# Side-chain swaps in a minibinder against thioredoxin 1

The target was thioredoxin 1 from the Pseudomonas syringae group.

Target sequence: MSVIVVNDDEFVKALEKKPPFLLAEFSRPGKNTFGEDDYSTRTGKIMDDLALEYDGKVVILRLPMESCEKTVKAYNVESVPTVIFFKQGERLETVTDFHLKFWFKTRLNEWLAQE

Starting minibinder sequence: MVAEFKVLDYTVYILQDEHGNRVAVPVPNGEAKTLEDVQKAANRTSSSVSPSTSDSFEIERRGDRTYLKAKKGGFKFTVRL

Predicted complex (target, then binder):
Amino acid sequence: MSVIVVNDDEFVKALEKKPPFLLAEFSRPGKNTFGEDDYSTRTGKIMDDLALEYDGKVVILRLPMESCEKTVKAYNVESVPTVIFFKQGERLETVTDFHLKFWFKTRLNEWLAQE
Amino acid sequence: MVAEFKVLDYTVYILQDEHGNRVAVPVPNGEAKTLEDVQKAANRTSSSVSPSTSDSFEIERRGDRTYLKAKKGGFKFTVRL
């Protein structure tokens, strides 16, 4: 299952379903001053990989900062990339700064193993 | 792993993924023997990196935590020790 792009209302509805594991990727993709993908874009590519690798196990949503202003304020998201881990609808961990795919996989695998 | 730099009692490793993304990971000297060791250390602390044309380092204390702010090998990073 691919990453699902949502707005504020769609995010609330998705969270209300209380999926066992959900990642919310807050994004503002772009290029840096050297024409390279910025870290929000790079995190998005990692989330795309994880959505395929964890298909059926982890729900991954993308929240564009401009389309999710209420959610951004509610969770005090001050920077991109930011990824919030939810377990059964409750915030478990907020992750800022850029991290490689293995970093996310370690956490996801630990959470899945506790089931 | 694409680089390593010794700073004080730490070695800072630069890891790179298949997309070319890089992060800095501090490990106390002598504690990492394998890539897996560095990856485990990254779970505790790691930082994105940016380009740098100069070399420097600074130790900064923020409460109970100590940070290494460094520019070395063409990279700039801040990592929690």
């Amino acid at each position: 299952m691919s990453v699902i792009v949502v707005n504020d209302d769609e995010f609330v509805k998705a969270l209300e379903k209380k999926p066992p594991f959900l990642l919310a990727e807050f994004s503002r993709p772009g290029k840096n001053t050297f024409g390279e993908d910025d870290y929000s874009t790079r995190t998005g590519k990692i989330m795309d990989d994880l959505a395929l690798e964890y298909d059926g196990k982890v729900v991954i949503l993308r929240l564009p900062m401009e389309s999710c202003e209420k959610t951004v304020k509610a969770y005090n998201v001050e920077s991109v990339p930011t990824v919030i881990f939810f377990k059964q609808g409750e915030r478990l961990e907020t992750v800022t700064d850029f991290h490689l795919k293995f970093w996310f996989k370690t956490r996801l695998n630990e959470w899945l193993a506790q089931e | 792993m694409v680089a390593e730099f010794k700073v004080l009692d730490y070695t800072v490793y630069i890891l790179q993924d298949e997309h070319g993304n890089r992060v800095a990971v501090p490990v106390p000297n002598g504690e990492a023997k394998t890539l897996e060791d560095v990856q485990k250390a990254a779970n505790r602390t790691s930082s994105s990196v940016s380009p740098s044309t100069s070399d420097s380092f600074e130790i900064e204390r923020r409460g109970d935590r100590t940070y290494l702010k460094a520019k070395k090998g063409g990279f700039k990073f801040t990592v929690r020790l």

All structures here were computed, and every effect on binding is a prediction drawn from them, not a measurement.

(1) The first mutant put leucine in place of the binder's Glu18 and phenylalanine in place of Val23. Glu18, in a loop, had formed a salt bridge with target Lys101 while lying near the like-charged target Asp49; Val23, on strand 3, had rested against target Phe98 and Leu100. The mutant was inferior to the starting design by the score. No reliable pose emerged, so crowding by the larger ring was only a possible cause.

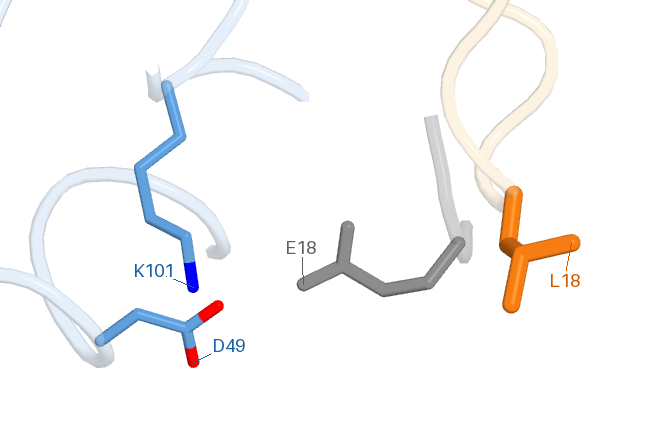
Leucine in place of Glu18, overlaid on the earlier pose near target Asp49 and Lys101, with the old side chain gray, the new one orange and target residues blue. Throughout, dashed lines are the polar contacts of just the one model drawn; the description keeps to bonds found in a majority of the models.

(2) The starting design next received asparagine in place of Asp17, a strand 2 residue touching target Leu100, and phenylalanine in place of Glu18, the partner of target Lys101. This mutant was predicted to bind more weakly. It could not be placed with confidence, and the cost of removing either carboxylate remained unresolved.

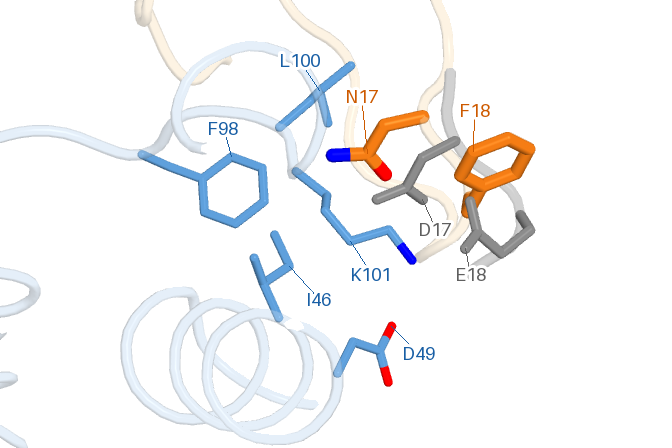
Asparagine in place of Asp17 and phenylalanine in place of Glu18, overlaid on the earlier pose near target Asp49, Leu100 and Lys101.

(3) Lysine went in place of the binder's Gln39, which lay on helix 1 against target Phe102, and alanine in place of Ser48, a loop residue against target Tyr39. The mutant was superior by the score and became the working design. Lys39 still met Phe102, plausibly through its methylene groups, whereas Ala48 only grazed target Phe98, and binder Val49 lost its backbone hydrogen bond to Tyr39. These contacts did not explain the gain.

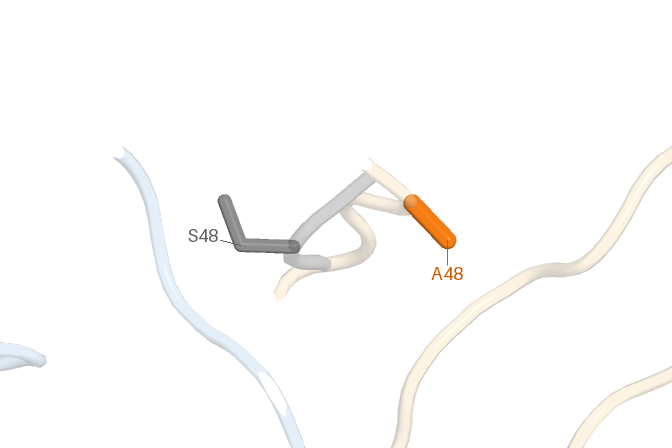
Alanine in place of Ser48, with the earlier binder overlaid on the mutant's pose and no target residue near enough to draw.

(4) Glycine was tried in place of Asn43 on binder helix 1. The asparagine had hydrogen-bonded to target Thr106 and Arg107 and nestled against the threonine. Predicted binding was weaker than for the working design, and the pose was uncertain. Glycine probably left this patch of target helix uncovered, and its flexibility may also have loosened the binder's own helix.

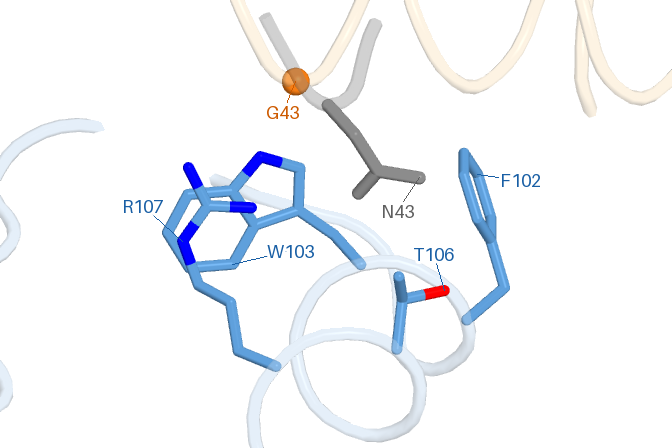
Glycine in place of Asn43, beside target Phe102, Trp103, Thr106 and Arg107.

(5) This mutant combined methionine in place of Leu15, which reached target Phe102 from binder strand 2, with threonine in place of Val23, the neighbor of target Phe98 and Leu100. It was inferior by the score and gave no dependable pose. Threonine resembles valine in shape but carries a hydroxyl, which may have suited these nonpolar neighbors poorly; the methionine could equally have been responsible.

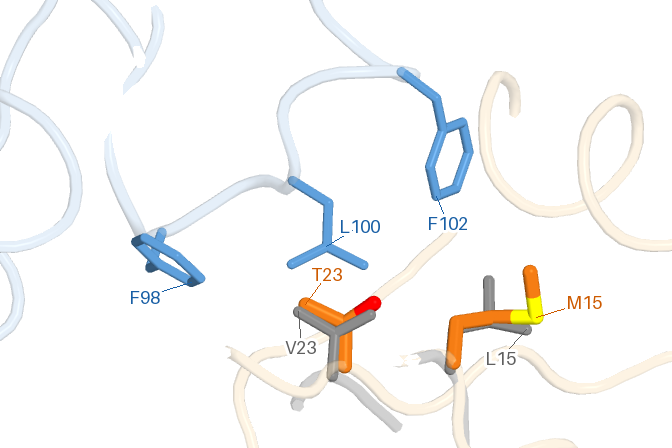
Methionine in place of Leu15 and threonine in place of Val23, with target Phe98, Leu100 and Phe102.

(6) Leucine was put in place of Ala42 on binder helix 1, where the alanine had lain against target Phe102 and made a backbone hydrogen bond to target Trp103. The mutant was predicted to bind far more weakly. Although no trustworthy pose was available, the likely reason was steric: where a backbone comes close enough to hydrogen-bond, there may be room for little more than a methyl group.

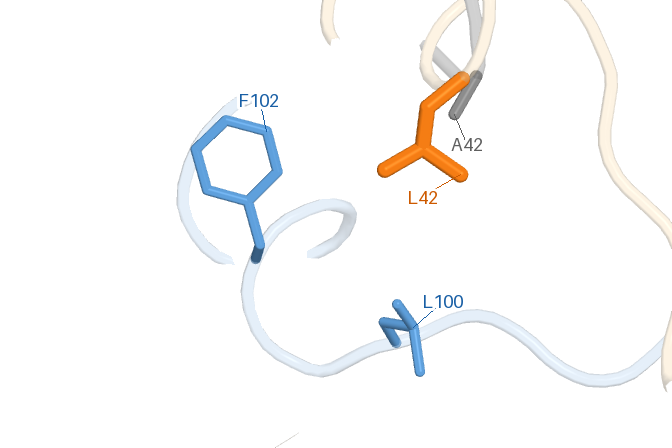
Leucine in place of Ala42, beside target Leu100 and Phe102.

(7) The binder received glutamate in place of Asn21 and arginine in place of Lys39. Asn21, on strand 3, had hydrogen-bonded to target Arg42 and pressed against both it and target Phe98; Lys39 had touched target Phe102. By the score the mutant was far inferior, and its placement was unresolved. Glutamate can pair with arginine, but its length or charge may have fitted badly here. The second swap's share was unknown.

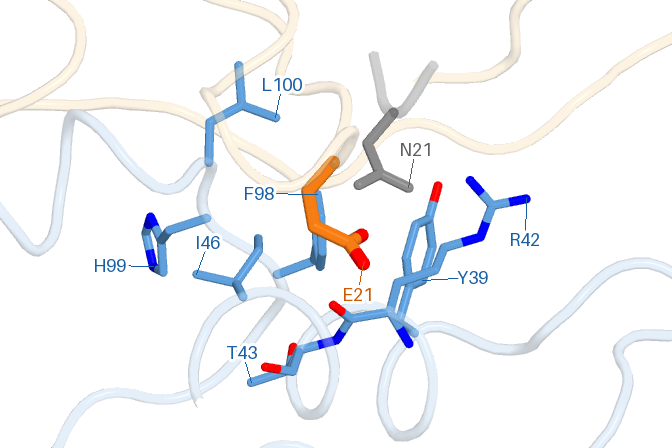
Glutamate in place of Asn21, overlaid on the earlier pose near target residues including Arg42, Ile46 and Phe98.

(8) The swaps here were both in binder loops: aspartate in place of Glu18, which paired with target Lys101, and leucine in place of Pro51, which brushed target Tyr39. The mutant was about level by the score, and neither swap was kept. Asp18 stayed near target Asp49 but lacked the salt bridge, presumably for want of reach, while Leu51 only skimmed Tyr39. The bridge therefore seemed dispensable.

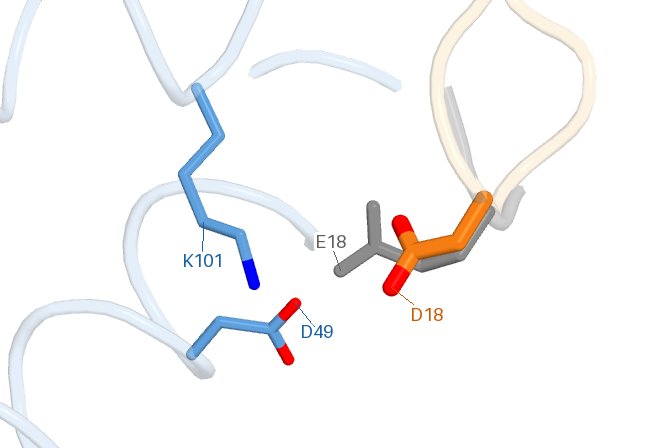
Aspartate in place of Glu18, with target Asp49 and Lys101.

(9) Threonine in place of His19 was paired with valine in place of Ser46, again in binder loops. The histidine had hydrogen-bonded to target Asp49, and the serine had made marginal contact with target His99. The mutant was predicted to bind more weakly. Without a credible pose, the decline could not be traced to either swap or to any particular contact.

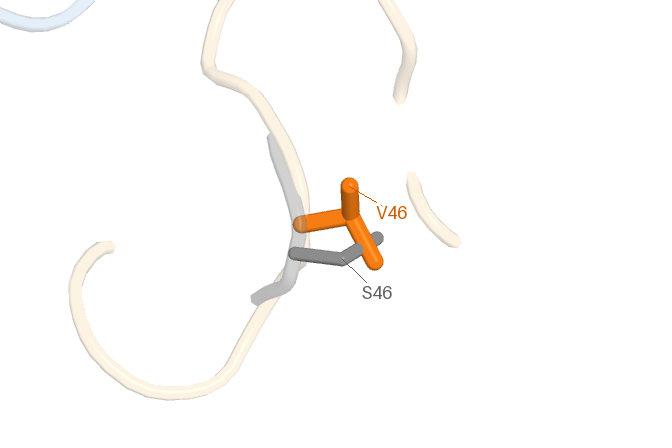
Valine in place of Ser46, with no target residue near enough to draw.

(10) Glutamine went in place of Asn21, the binder's link to target Arg42 and Phe98, and also in place of Phe75, which leaned on target Phe34 from strand 6. The result was far inferior by the score, with no settled pose. An extra methylene may have displaced the amide at position 21, although the loss of the aromatic ring was just as plausible a cause.

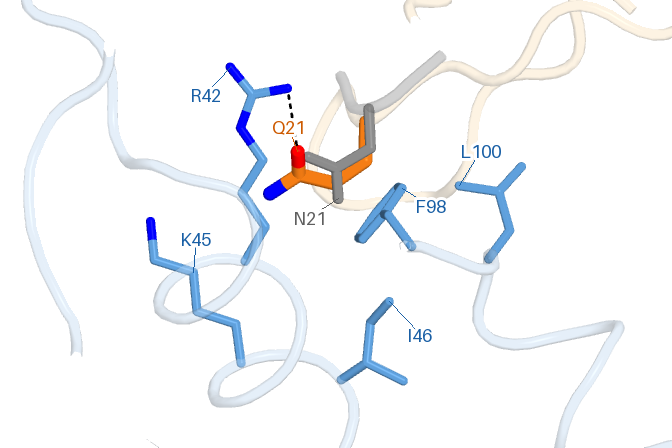
Glutamine in place of Asn21, among target Arg42, Lys45, Ile46, Phe98 and Leu100.

(11) Methionine was introduced in place of Asn43, the binder helix residue that hydrogen-bonded to target Thr106 and Arg107. This mutant was predicted to bind far more tightly and became the working design. Met43 lay across target Trp103, Thr106 and Arg107. Elsewhere, binder Ala48 met target Tyr39, binder Val49 regained its backbone hydrogen bond to that tyrosine, and binder Pro51 settled against target Phe34, though binder Ala42 lost its backbone bond to Trp103. A long, flexible, nonpolar side chain apparently served this patch better than a short amide, which also fitted the decline with glycine.

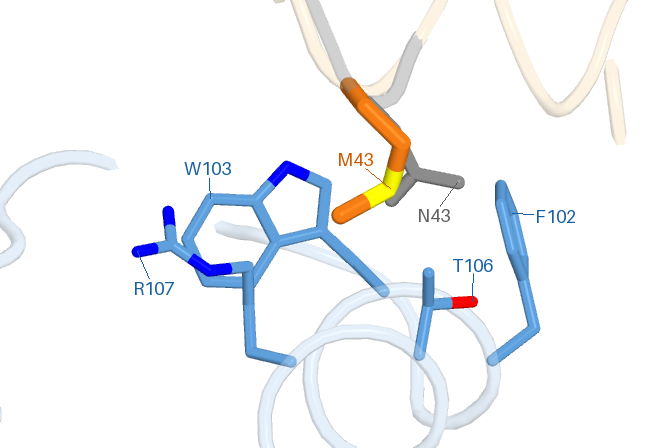
Methionine in place of Asn43, beside target Phe102, Trp103, Thr106 and Arg107.

(12) The new working design was given aspartate in place of Asn21, next to target Arg42 and Phe98, and serine in place of Met43, which covered target Trp103, Thr106 and Arg107. Predicted binding was far weaker, and no pose could be trusted. Serine probably gave up the methionine's packing. Aspartate's own effect was not isolated, but any attraction to Arg42 was evidently too little to compensate.

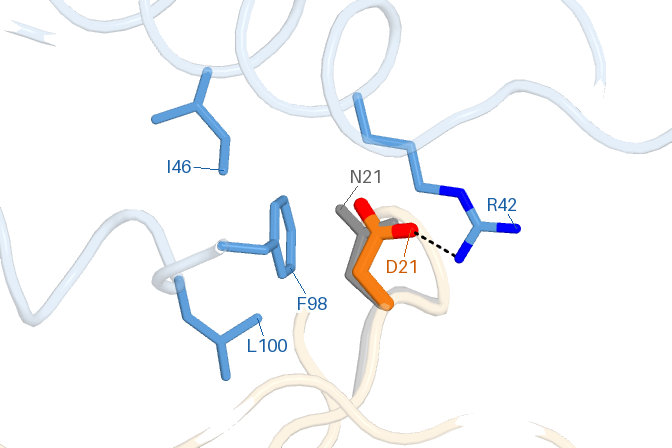
Aspartate in place of Asn21, with target Arg42, Ile46, Phe98 and Leu100.

(13) This mutant carried aspartate in place of binder His19, the hydrogen-bond partner of target Asp49, and leucine in place of Lys39, which rested on target Phe102. It was inferior by the score. Leu39 kept the Phe102 contact, but Asp19 now sat near the like charge of Asp49. Binder Glu18 no longer lay near Asp49, and binder Ala48 lost its packing against target Phe98. Repulsion in this pose may have contributed, though the leucine could also have carried the cost.

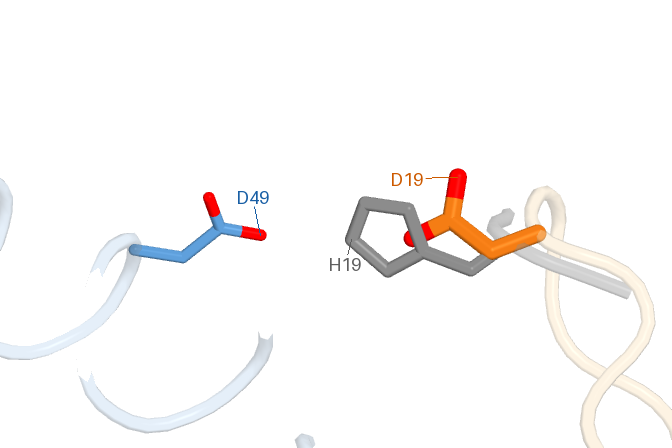
Aspartate in place of His19, with target Asp49.

(14) Tyrosine was put in place of Arg22, which grazed target Leu100 from binder strand 3, and lysine in place of Ala48, which was tucked against target Tyr39 and Phe98. The mutant was predicted to bind far more weakly and could not be positioned reliably. A long, charged side chain may not have fitted the alanine's niche, but neither swap was tested alone.

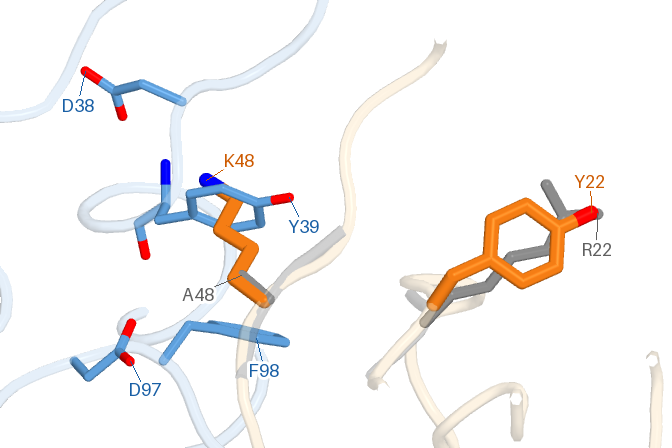
Tyrosine in place of Arg22 and lysine in place of Ala48, overlaid on the earlier pose near target Asp38, Tyr39, Asp97 and Phe98.

(15) Alanine in place of binder Leu15, which touched target Phe102, came together with arginine in place of Glu18, which lay near target Asp49 and bridged to target Lys101. By the score this mutant was far inferior. Its pose was doubtful, but shortening the leucine plausibly removed nonpolar packing, and the arginine may have been repelled by Lys101.

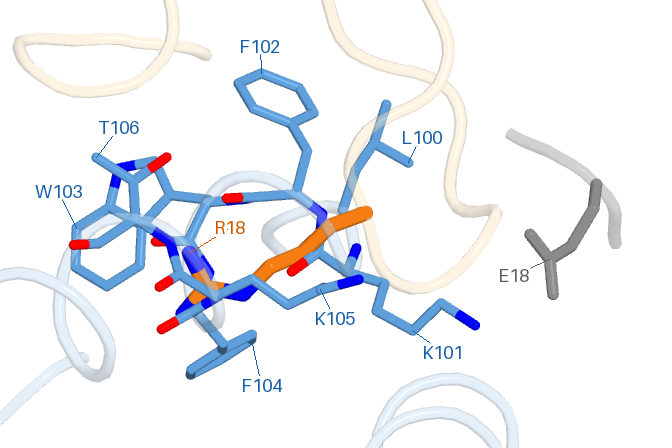
Arginine in place of Glu18, overlaid on the earlier pose beside target Leu100 through Thr106.

(16) The binder received methionine in place of Leu15, against target Phe102, and proline in place of Ser46, which lightly touched target Asp97 and His99. Binding was predicted to be far weaker. Met15 still met Phe102 and Pro46 rested on His99, while binder Ala48 lost its hold on target Phe98. Such modest changes hardly explained so large a decline; proline may have strained the loop, or methionine may have fitted less snugly than leucine.

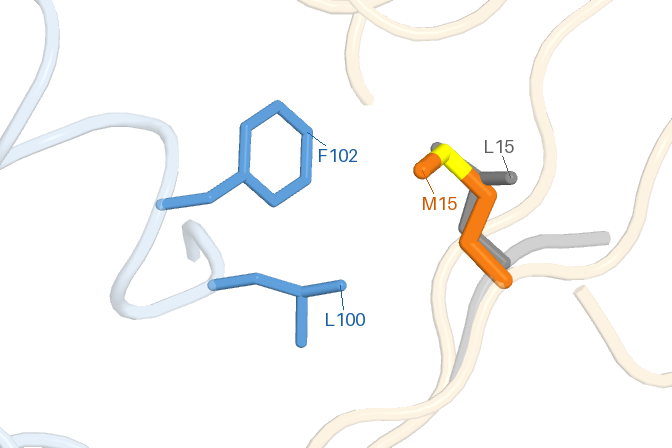
Methionine in place of Leu15, with target Leu100 and Phe102.

(17) Alanine in place of Leu15 was now combined with isoleucine in place of Val23. These binder residues had covered target Phe102 and the target pair Phe98 and Leu100, respectively. The mutant was far inferior by the score. Ala15 merely brushed Leu100, whereas Ile23 kept the valine's contacts and extended to Phe102. Reaching that ring from the next strand apparently did not make up for the missing leucine.

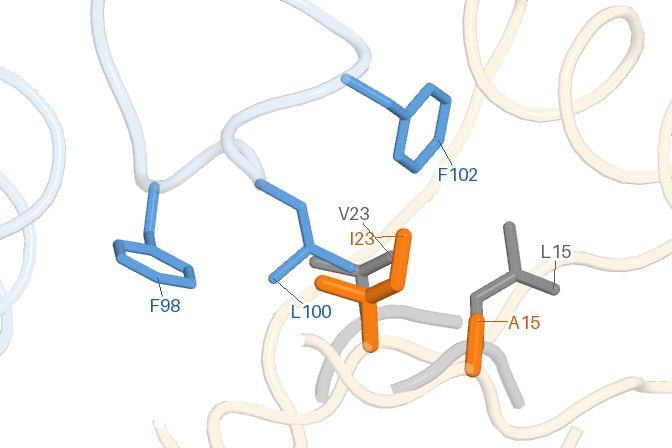
Alanine in place of Leu15 and isoleucine in place of Val23, with target Phe98, Leu100 and Phe102.

(18) Aspartate in place of binder His19, which hydrogen-bonded to target Asp49, was paired with arginine in place of Ser50, a loop residue with no persistent target contact. The mutant was predicted to bind more tightly and became the working design. Neither new side chain touched the target consistently. Binder Glu18 lost both its proximity to Asp49 and its bridge to target Lys101, and binder Ala48 no longer packed against target Phe98. Relief of repulsion near Asp49 was conceivable, since Asp19 stayed clear of it here, unlike in mutant 13, but the contacts gave no firm explanation.

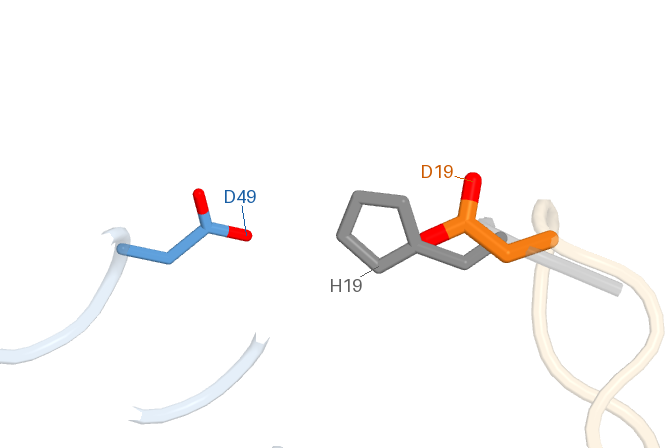
Aspartate in place of His19, shown with target Asp49.

(19) Lysine went in place of Ser47, which skimmed target Asp97, and arginine in place of Pro51, which lay against target Phe34, both in a binder loop. The mutant was inferior by the score and was not kept. Yet Lys47 formed a salt bridge with Asp97, Arg51 bridged to target Glu36 while retaining Phe34, and binder Arg50 reached target Tyr39. The new ion pairs may not have repaid the cost of shedding water and ordering long side chains.

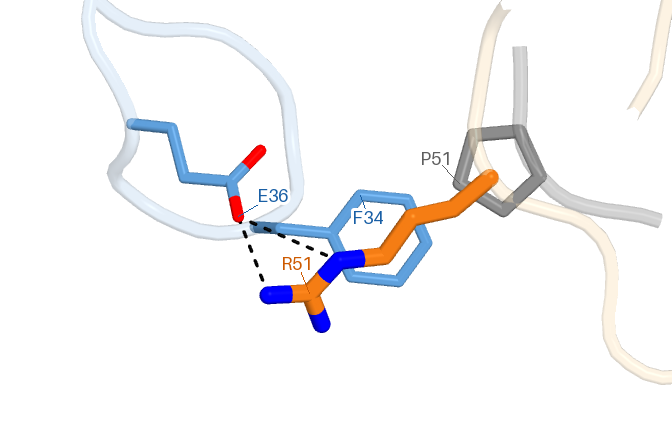
Arginine in place of Pro51, with target Phe34 and Glu36.

The best design overall was mutant 18. It carried aspartate in place of His19, lysine in place of Gln39, methionine in place of Asn43, alanine in place of Ser48 and arginine in place of Ser50. Its interface was modeled with confidence, and it was predicted to bind far more tightly than the starting design.

Final minibinder sequence: MVAEFKVLDYTVYILQDEDGNRVAVPVPNGEAKTLEDVKKAAMRTSSAVRPSTSDSFEIERRGDRTYLKAKKGGFKFTVRL

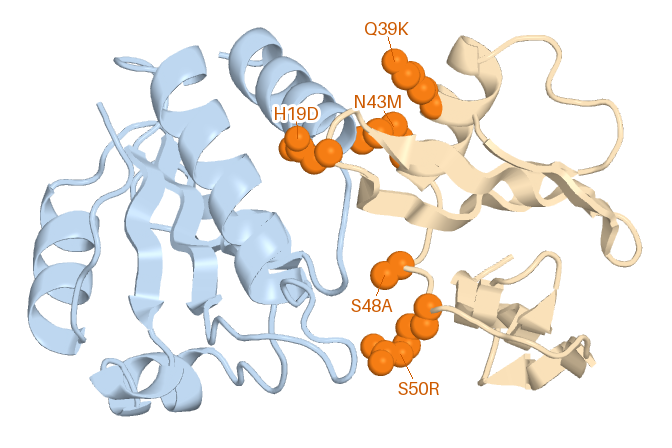
The whole final complex, with the target pale blue, the binder pale orange and side chains that differ from the start as orange spheres.

The predictions favored close, largely nonpolar coverage of target Phe98, Leu100, Phe102 and Trp103. The binder supplied it with branched Leu15 and Val23, small Ala42 and long Met43, supported by Asp17 on Leu100 and Lys39 on Phe102. Methionine at position 43, against target Trp103 and Thr106, was the only gain traced to a single swap. Binder Asn21 offered a short, neutral amide to target Arg42, and every mutant that replaced it was far inferior by the score, although each carried a second swap. In the binder loop, compact Ala48 and the Val49 backbone engaged target Tyr39, while Pro51 met target Phe34.

The predictions disfavored bulk at binder position 42 and glycine at 43. Less certainly, because the swaps were paired, they argued against replacing Leu15 or Val23, or putting a long, charged residue at 48. They favored well-fitted packing over added ion pairs: the bridge to target Lys101 was expendable, and new bridges to target Asp97 and Glu36 brought no net predicted gain.